A tryptophan on one of the target's strands sits at the heart of this site, among other aromatic side chains and next to a group of acidic ones. The target is an acetyltransferase from Candidatus Methanofastidiosum methylthiophilus, and the binder is a 75-residue helical minibinder. All structures and binding effects here are computed, not measured, and may be mistaken.

Target sequence: MEIVKATKSHAIELSALLKGLDTEEYSFSKVEKITPLIEEGNYYIAIDEGKIVGAIGLLIVEESCEIDALITSKKGVGKALIDFTVELCKNEHVKKLWCWSLKRYNAIGFYDKMGFKEQFLLEKHWCGEDCYIFGRVIE

Starting binder: MERAEELREELLRLLYRMQRALAKDPFMAFRRALAIVLTKYPDITQEEVREVHRLIIEYYRIYARRYGDYPFLEF

Predicted structure:
Amino acid sequence: MEIVKATKSHAIELSALLKGLDTEEYSFSKVEKITPLIEEGNYYIAIDEGKIVGAIGLLIVEESCEIDALITSKKGVGKALIDFTVELCKNEHVKKLWCWSLKRYNAIGFYDKMGFKEQFLLEKHWCGEDCYIFGRVIE
Amino acid sequence: MERAEELREELLRLLYRMQRALAKDPFMAFRRALAIVLTKYPDITQEEVREVHRLIIEYYRIYARRYGDYPFLEF
């Protein structure tokens, strides 16, 4: 398995994977949304045996990095993508890495284990549902 | 001096600077503005985050009424 920056040639396969994040209210997978992000170098993909098995969308602004999208189709790929992202953030002089998750997903334990020690509740953030923002200090 | 006022001023500064991002994808722009504020204030508390988040919802609601409906921040 290797993690590489997505290119335009990955757009269709990446869009198909990202459909797993789509809701009725918001699309992560629309090609018109992801194509500029690919061109800006914001998507990384995990490739295993010639297939995309995970993707992470990143956006760095100032000293902050936001995980805009994280999806996997294989166990352990999520940790690998987060570990890769932490190293990228160190090289880009990012102070904090942020991720978002619905409260009902019960992801506190997972993100705490991944080093996201800052955890804030955002009441009624997503279509009336509570959401967490998880923060990890970079160095 | 009120920390809440400082947080509000920083949020407004970010939203002004992010006008192009707001036009392109307002939901993500407001979400990113929150992450930047949280990064700049490492000792921020849950209560302060709640207030910043309330302001973001207020500004997003005003923006949505003016430029479109964005259901992700409805209550």

That tryptophan is target W98. The binder's second helix lies across it, neighbouring W100 and acidic E66 and D68, while the third helix meets target F120 through H125. Each step modifies the template, meaning the best design so far.

## Step 1: V49H+I57N

V49H+I57N, applied to this binder, yields a looser predicted binder. In helix 3, V49 rests against target F120, while I57 only grazes E123. The variant has no reliable placement, so a cost from putting polar histidine beside F120 is only a guess.

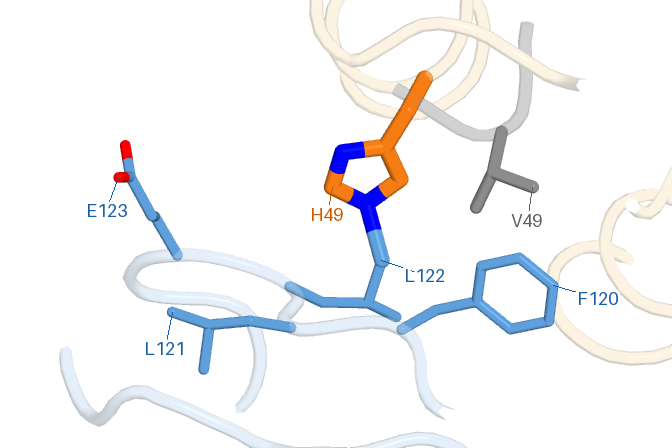
V49H near target F120, L121, L122 and E123, with the old side chain gray, the new one orange and target residues blue. Only one of the repeated predictions is pictured each time, with dashes for its possible hydrogen bonds; the discussion ignores those that don't recur across predictions.

## Step 2: R31Y+F72L

Modeling suggests that, upon R31Y+F72L, the binder retains about the same affinity. In helix 2, R31 pairs with target E66 and touches W100; tyrosine instead meets W100, H125 and W126. Loop residue 72 gives up E25, Y26 and W126. Gains and losses may cancel, and the template stays.

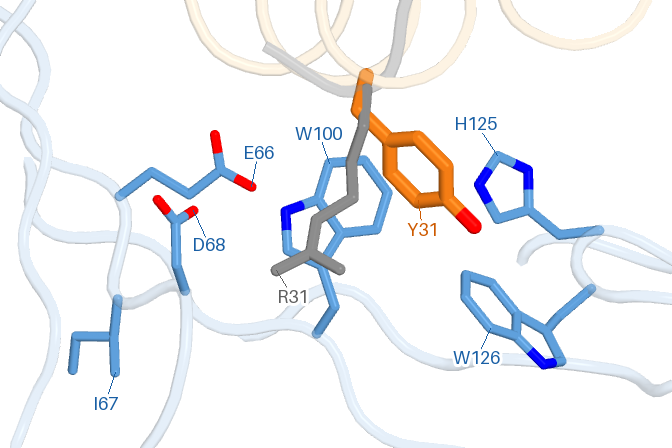
R31Y with target E66, D68, W100, H125 and W126.

## Step 3: F27W+I36Y

The F27W+I36Y variant should bind about as well as the template. The larger ring at 27 moves from target Y26 and W126 to W100 and H125, position 36 leaves V61, and the binder repositions. These helix 2 substitutions seem only to trade contacts, and neither is kept.

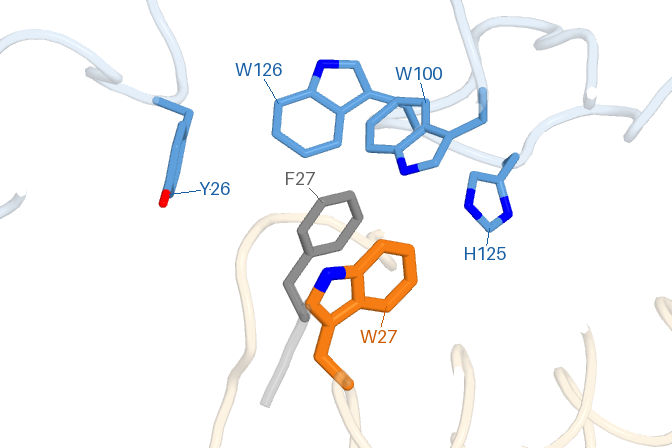
F27W with target Y26, W100, H125 and W126.

## Step 4: M28K+A35K

Predicted status of M28K+A35K: affinity improved over the template. In helix 2, A35 touches only target W98; lysine also reaches W100 and forms a salt bridge with E66, plausibly filling unused space. K28 drops methionine's contacts with Y26 and D68, and the binder settles differently. Both substitutions enter the template.

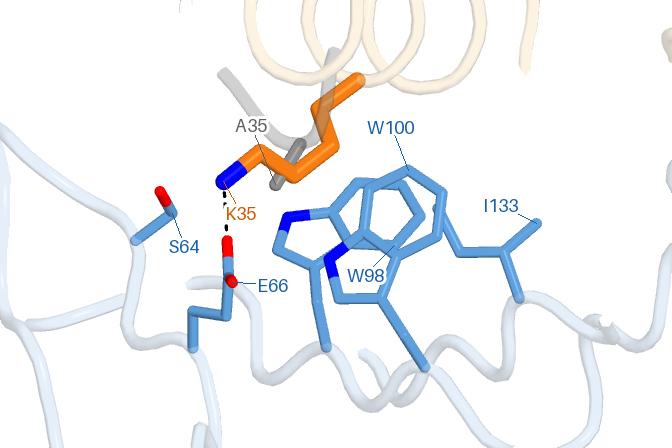
A35K with target S64, E66, W98, W100 and I133.

## Step 5: L38V+F72G

Probably, L38V+F72G leaves the binder holding the target less tightly in the model. In helix 2, the shorter V38 keeps target W98 and F120 but misses I133. Glycine removes the ring that lay against Y26, W126 and C127. Either loss of nonpolar surface could be responsible.

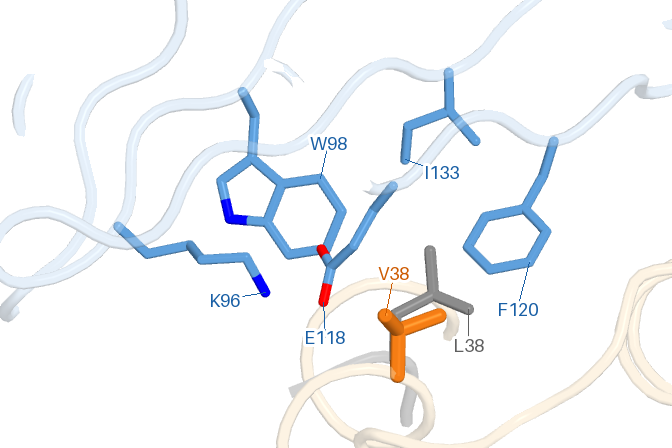
L38V with target W98, F120 and I133.

## Step 6: R31Y+Q46E

Carrying R31Y+Q46E, the binder forms a predicted interaction far weaker than the template's. Here R31 hydrogen bonds to target H125, and Q46 in helix 3 to the L121 backbone. Glutamate cannot donate a hydrogen bond as glutamine does, but the variant's placement is too uncertain to test that explanation.

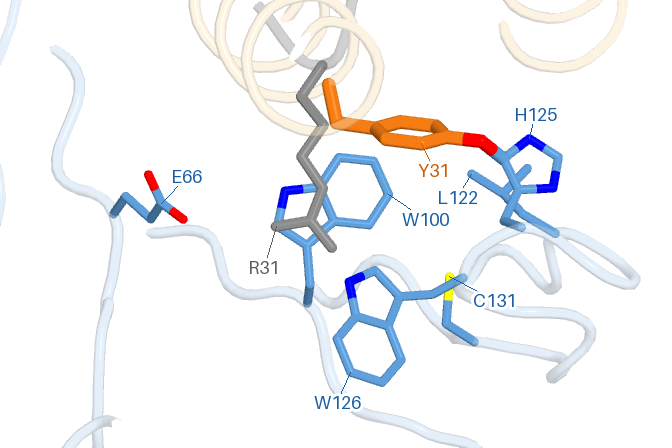
R31Y with target E66, W100, H125 and W126.

## Step 7: K35L+L38M

K35L+L38M yields a tighter predicted binder. L35 gives up the salt bridge but lies against target E66, W98, W100 and I133, while M38 keeps leucine's partners W98, F120 and I133. Nonpolar side chains may fit this largely hydrophobic surface better, though the binder also moves and reconnects with Y26. Both substitutions carry forward.

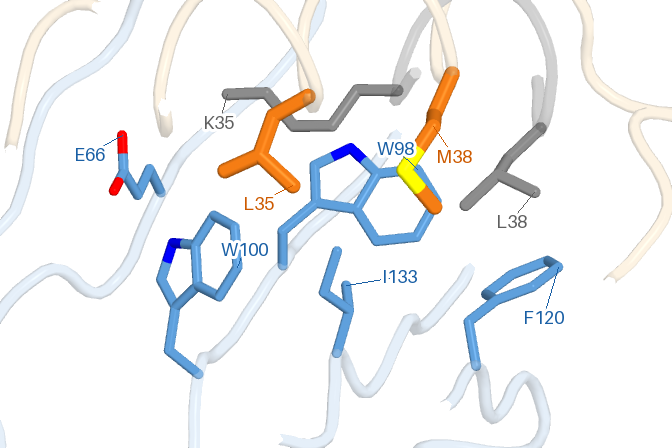
K35L+L38M with target E66, W98, W100, F120 and I133.

## Step 8: R32Y+F75V

Modeling suggests that, upon R32Y+F75V, the binder loses affinity. In helix 2, Y32 keeps target L59 and V61, adding E66 and a hydrogen bond to the L59 backbone. Terminal residue 75 is marginal in either form. Binder D25 and F27 lose target Y26, but the contacts offer no clear explanation.

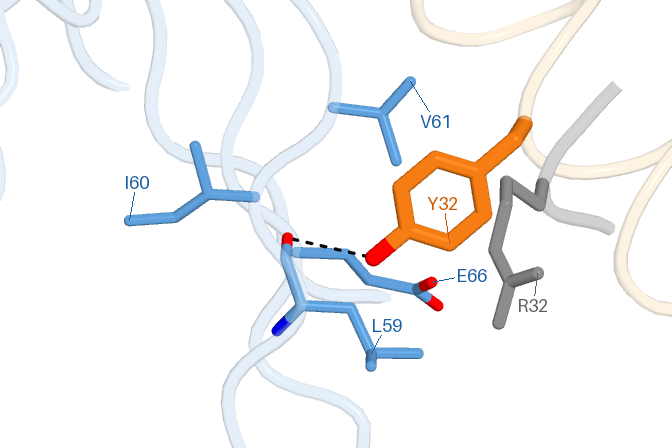
R32Y with target L59, V61 and E66.

## Step 9: R32T+R50N

The R32T+R50N variant should bind more tightly than the template. T32 keeps only target V61, and N50 in helix 3 surrenders a salt bridge with E123. Meanwhile, binder K28 gains one with E66, and I36 and T39 reach E62 and K96. Smaller side chains perhaps let helix 2 seat better, even though Y26 contacts are again lost. This becomes the template.

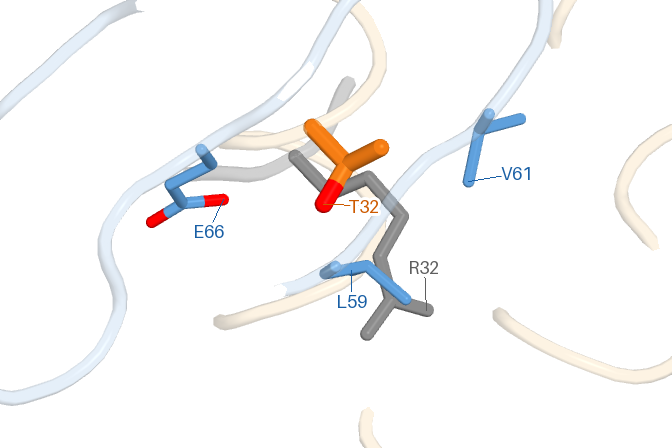
R32T with target L59, V61 and E66.

## Step 10: L35A+E74A

Predicted status of L35A+E74A: affinity greatly diminished versus the template. A35 retains only target W98, losing E66, W100 and I133, which likely leaves a gap. In the tail, residue 74 loses its backbone hydrogen bond with C127, although alanine has the same backbone groups.

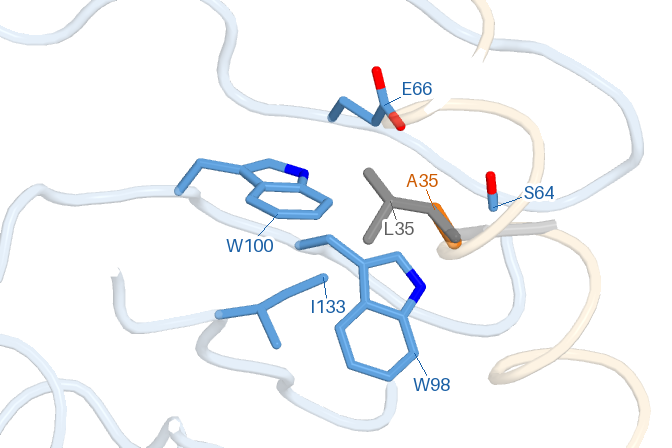
L35A with target E66, W98, W100 and I133.

## Step 11: L35K+L73Y

Probably, L35K+L73Y leaves the modelled binder less tightly attached. K35 pairs with target E66 but misses W100, and binder K28 loses its own E66 bridge. In the tail, Y73 keeps leucine's contact with Y26 but not W126. Lysine's charge may add little once K28 already serves E66.

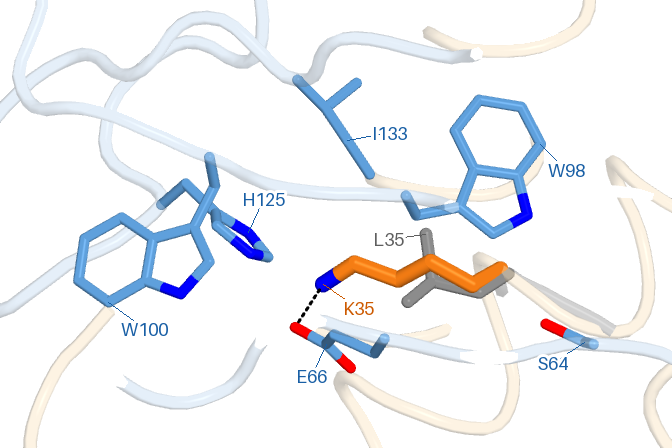
L35K with target E66, W98, W100 and I133.

## Step 12: R17E+K24R

Carrying R17E+K24R, the binder forms a weaker computed interaction than the template does. These helix 1 positions lose their salt bridges with target E62 and E40, respectively. E17 may be repelled by E62, while R24 keeps the positive charge yet finds no lasting partner.

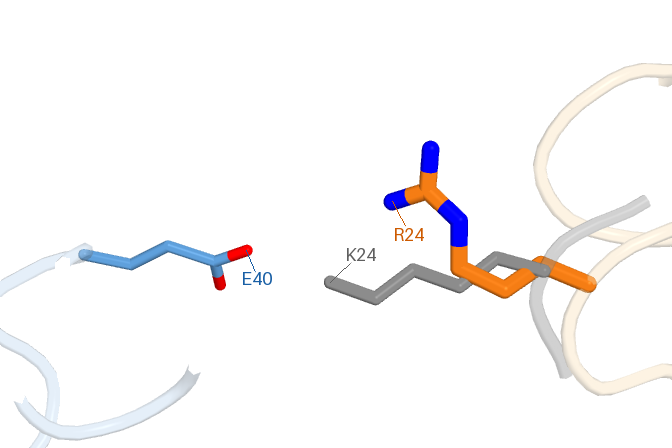
K24R with target E40.

## Step 13: Q19E+L35K

Q19E+L35K yields a much looser predicted binder. Helix 1 residue 19 stays clear of the target either way. K35 keeps all of leucine's partners and bridges to target E66, while binder K28 again loses that bridge and E74 loses its bond to C127. Partly burying a charge may be costly, but the contacts do not explain so large a drop.

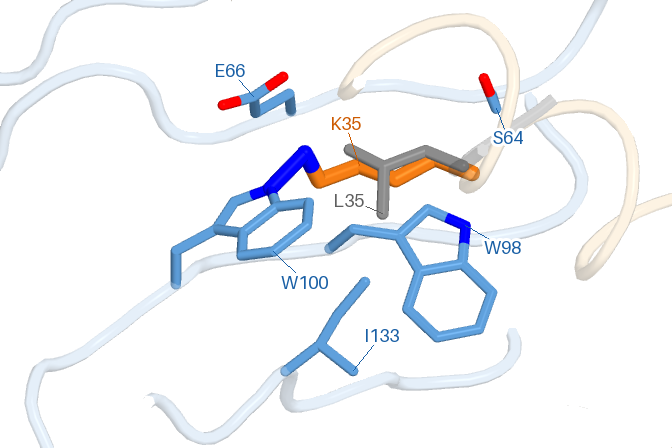
L35K with target S64, E66, W98, W100 and I133.

## Step 14: K28M+R31Y

Modeling suggests that, upon K28M+R31Y, affinity falls. Methionine cannot replace lysine's salt bridges with target E66 and D68. Y31 touches E66, W100, H125 and I133 but lacks arginine's hydrogen bond to H125. Removing positive charge beside this acidic patch is a plausible cause.

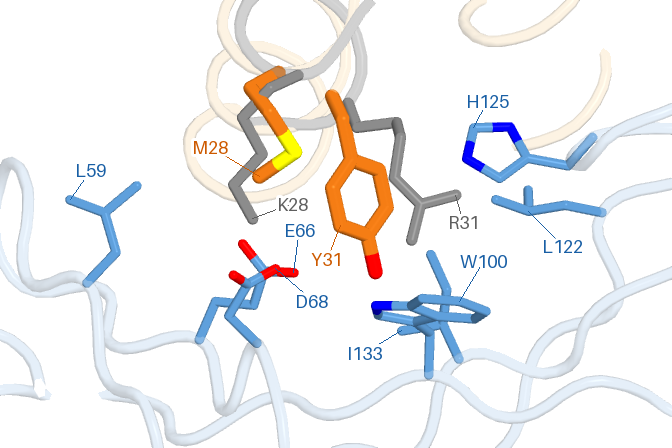
K28M+R31Y with target E66, D68, W100, H125 and I133.

## Step 15: I44T+F72P

The I44T+F72P variant should bind far less tightly than the template. In the loop before helix 3, I44 covers target F120, which the smaller, polar threonine scarcely reaches. F72 has no persistent contact in this template, and proline only brushes W126. Proline may also bend the tail, since binder L73 loses Y26.

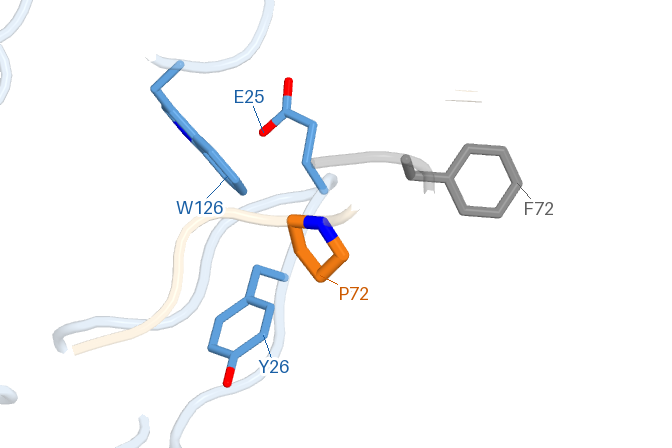
F72P with target E25, Y26 and W126, the old binder overlaid on the new pose.

## Step 16: K28M+L35Y

Predicted status of K28M+L35Y: affinity sharply diminished. M28 trades the target E66 and D68 salt bridges for contact with L59. Y35 hydrogen bonds to E66 but loses W100, and binder R31 leaves W100 and H125. The ring may be too bulky here, compounding the lost charge.

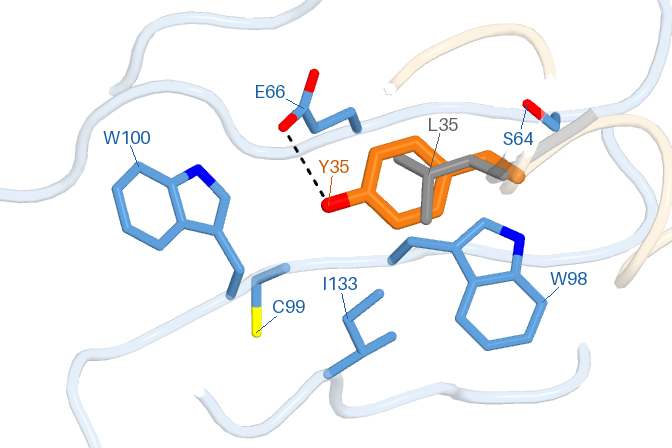
L35Y with target E66, W98, W100 and I133.

## Step 17: L35Q+F75M

Probably, L35Q+F75M leaves the binder with a looser hold in the model. Q35 hydrogen bonds to target S64 and W100 but loses I133. Residue 75 moves from H125 to K124, and binder L73 releases Y26 and W126. The new polar bonds apparently do not repay the lost packing.

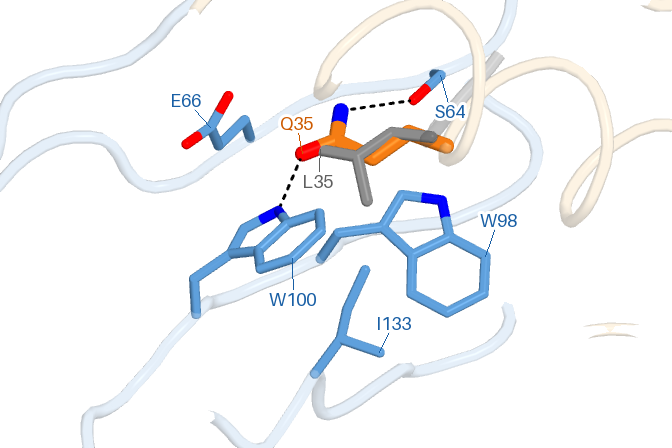
L35Q with target S64, E66, W98, W100 and I133.

## Step 18: R31Y+H53R

Carrying R31Y+H53R, the binder forms a weaker predicted interaction than the template does. Both positions still touch target H125, but neither hydrogen bonds to it; R53, in helix 3, bonds to the E123 and K124 backbone instead. Binder L73 and E74 also lose their contacts, so the cost may be spread across H125 and the tail.

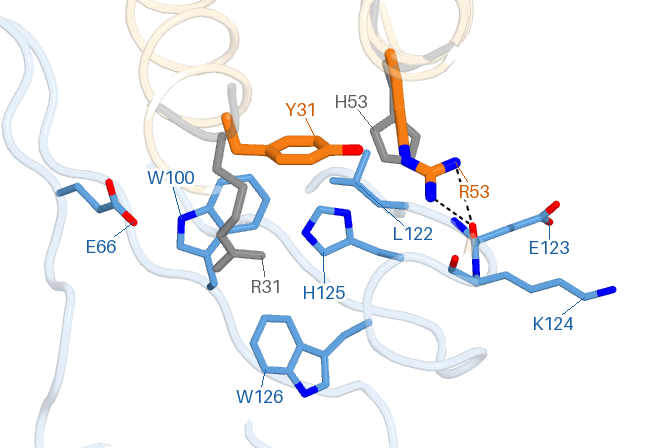
R31Y+H53R with target W100, L122, E123, K124 and H125.

## The resulting design

The best design is the template from step 9, carrying M28K+R32T+A35L+L38M+R50N. It is predicted to bind far better than the starting binder, with a confidently modelled interface.

Final binder: MERAEELREELLRLLYRMQRALAKDPFKAFRTALLIVMTKYPDITQEEVNEVHRLIIEYYRIYARRYGDYPFLEF

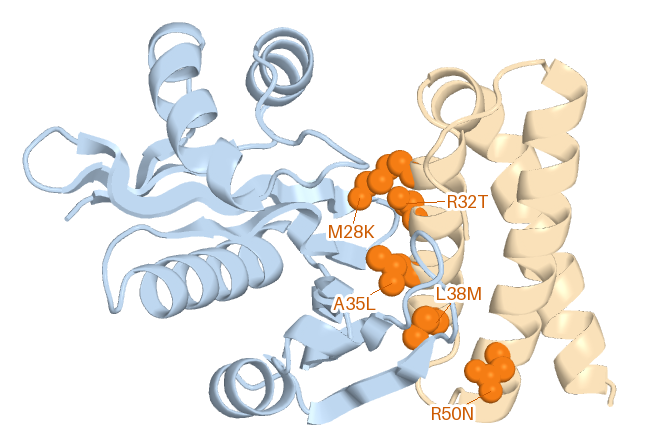
The whole final complex, with the target pale blue, the binder pale orange and side chains that differ from the start as orange spheres.

## What the target wants

The predictions favor a hydrophobic centre over target W98, W100, F120 and I133, with leucine at binder position 35, methionine at 38, and nonpolar I44 and V49 covering F120. Around it they favor positive charges: K28 for target E66 and D68, R17 for E62 and K24 for E40. A compact threonine suits position 32. Hydrogen bonds complete the interface, from binder R31 and H53 to target H125, T39 to S64 and W98, and Q46 to the L121 backbone. In the tail, L73 lies against target Y26 and W126, and E74 bonds to C127 backbone to backbone.

The predictions argue against exchanging L35 for a tiny, polar, charged or aromatic residue, shrinking 38 or 44, removing the charge at 28, reversing it at 17, or putting proline at 72. Tyrosine at 31 is at best neutral. Because substitutions always come in pairs, these preferences are inferences, firmest where a pattern recurs, as at position 35.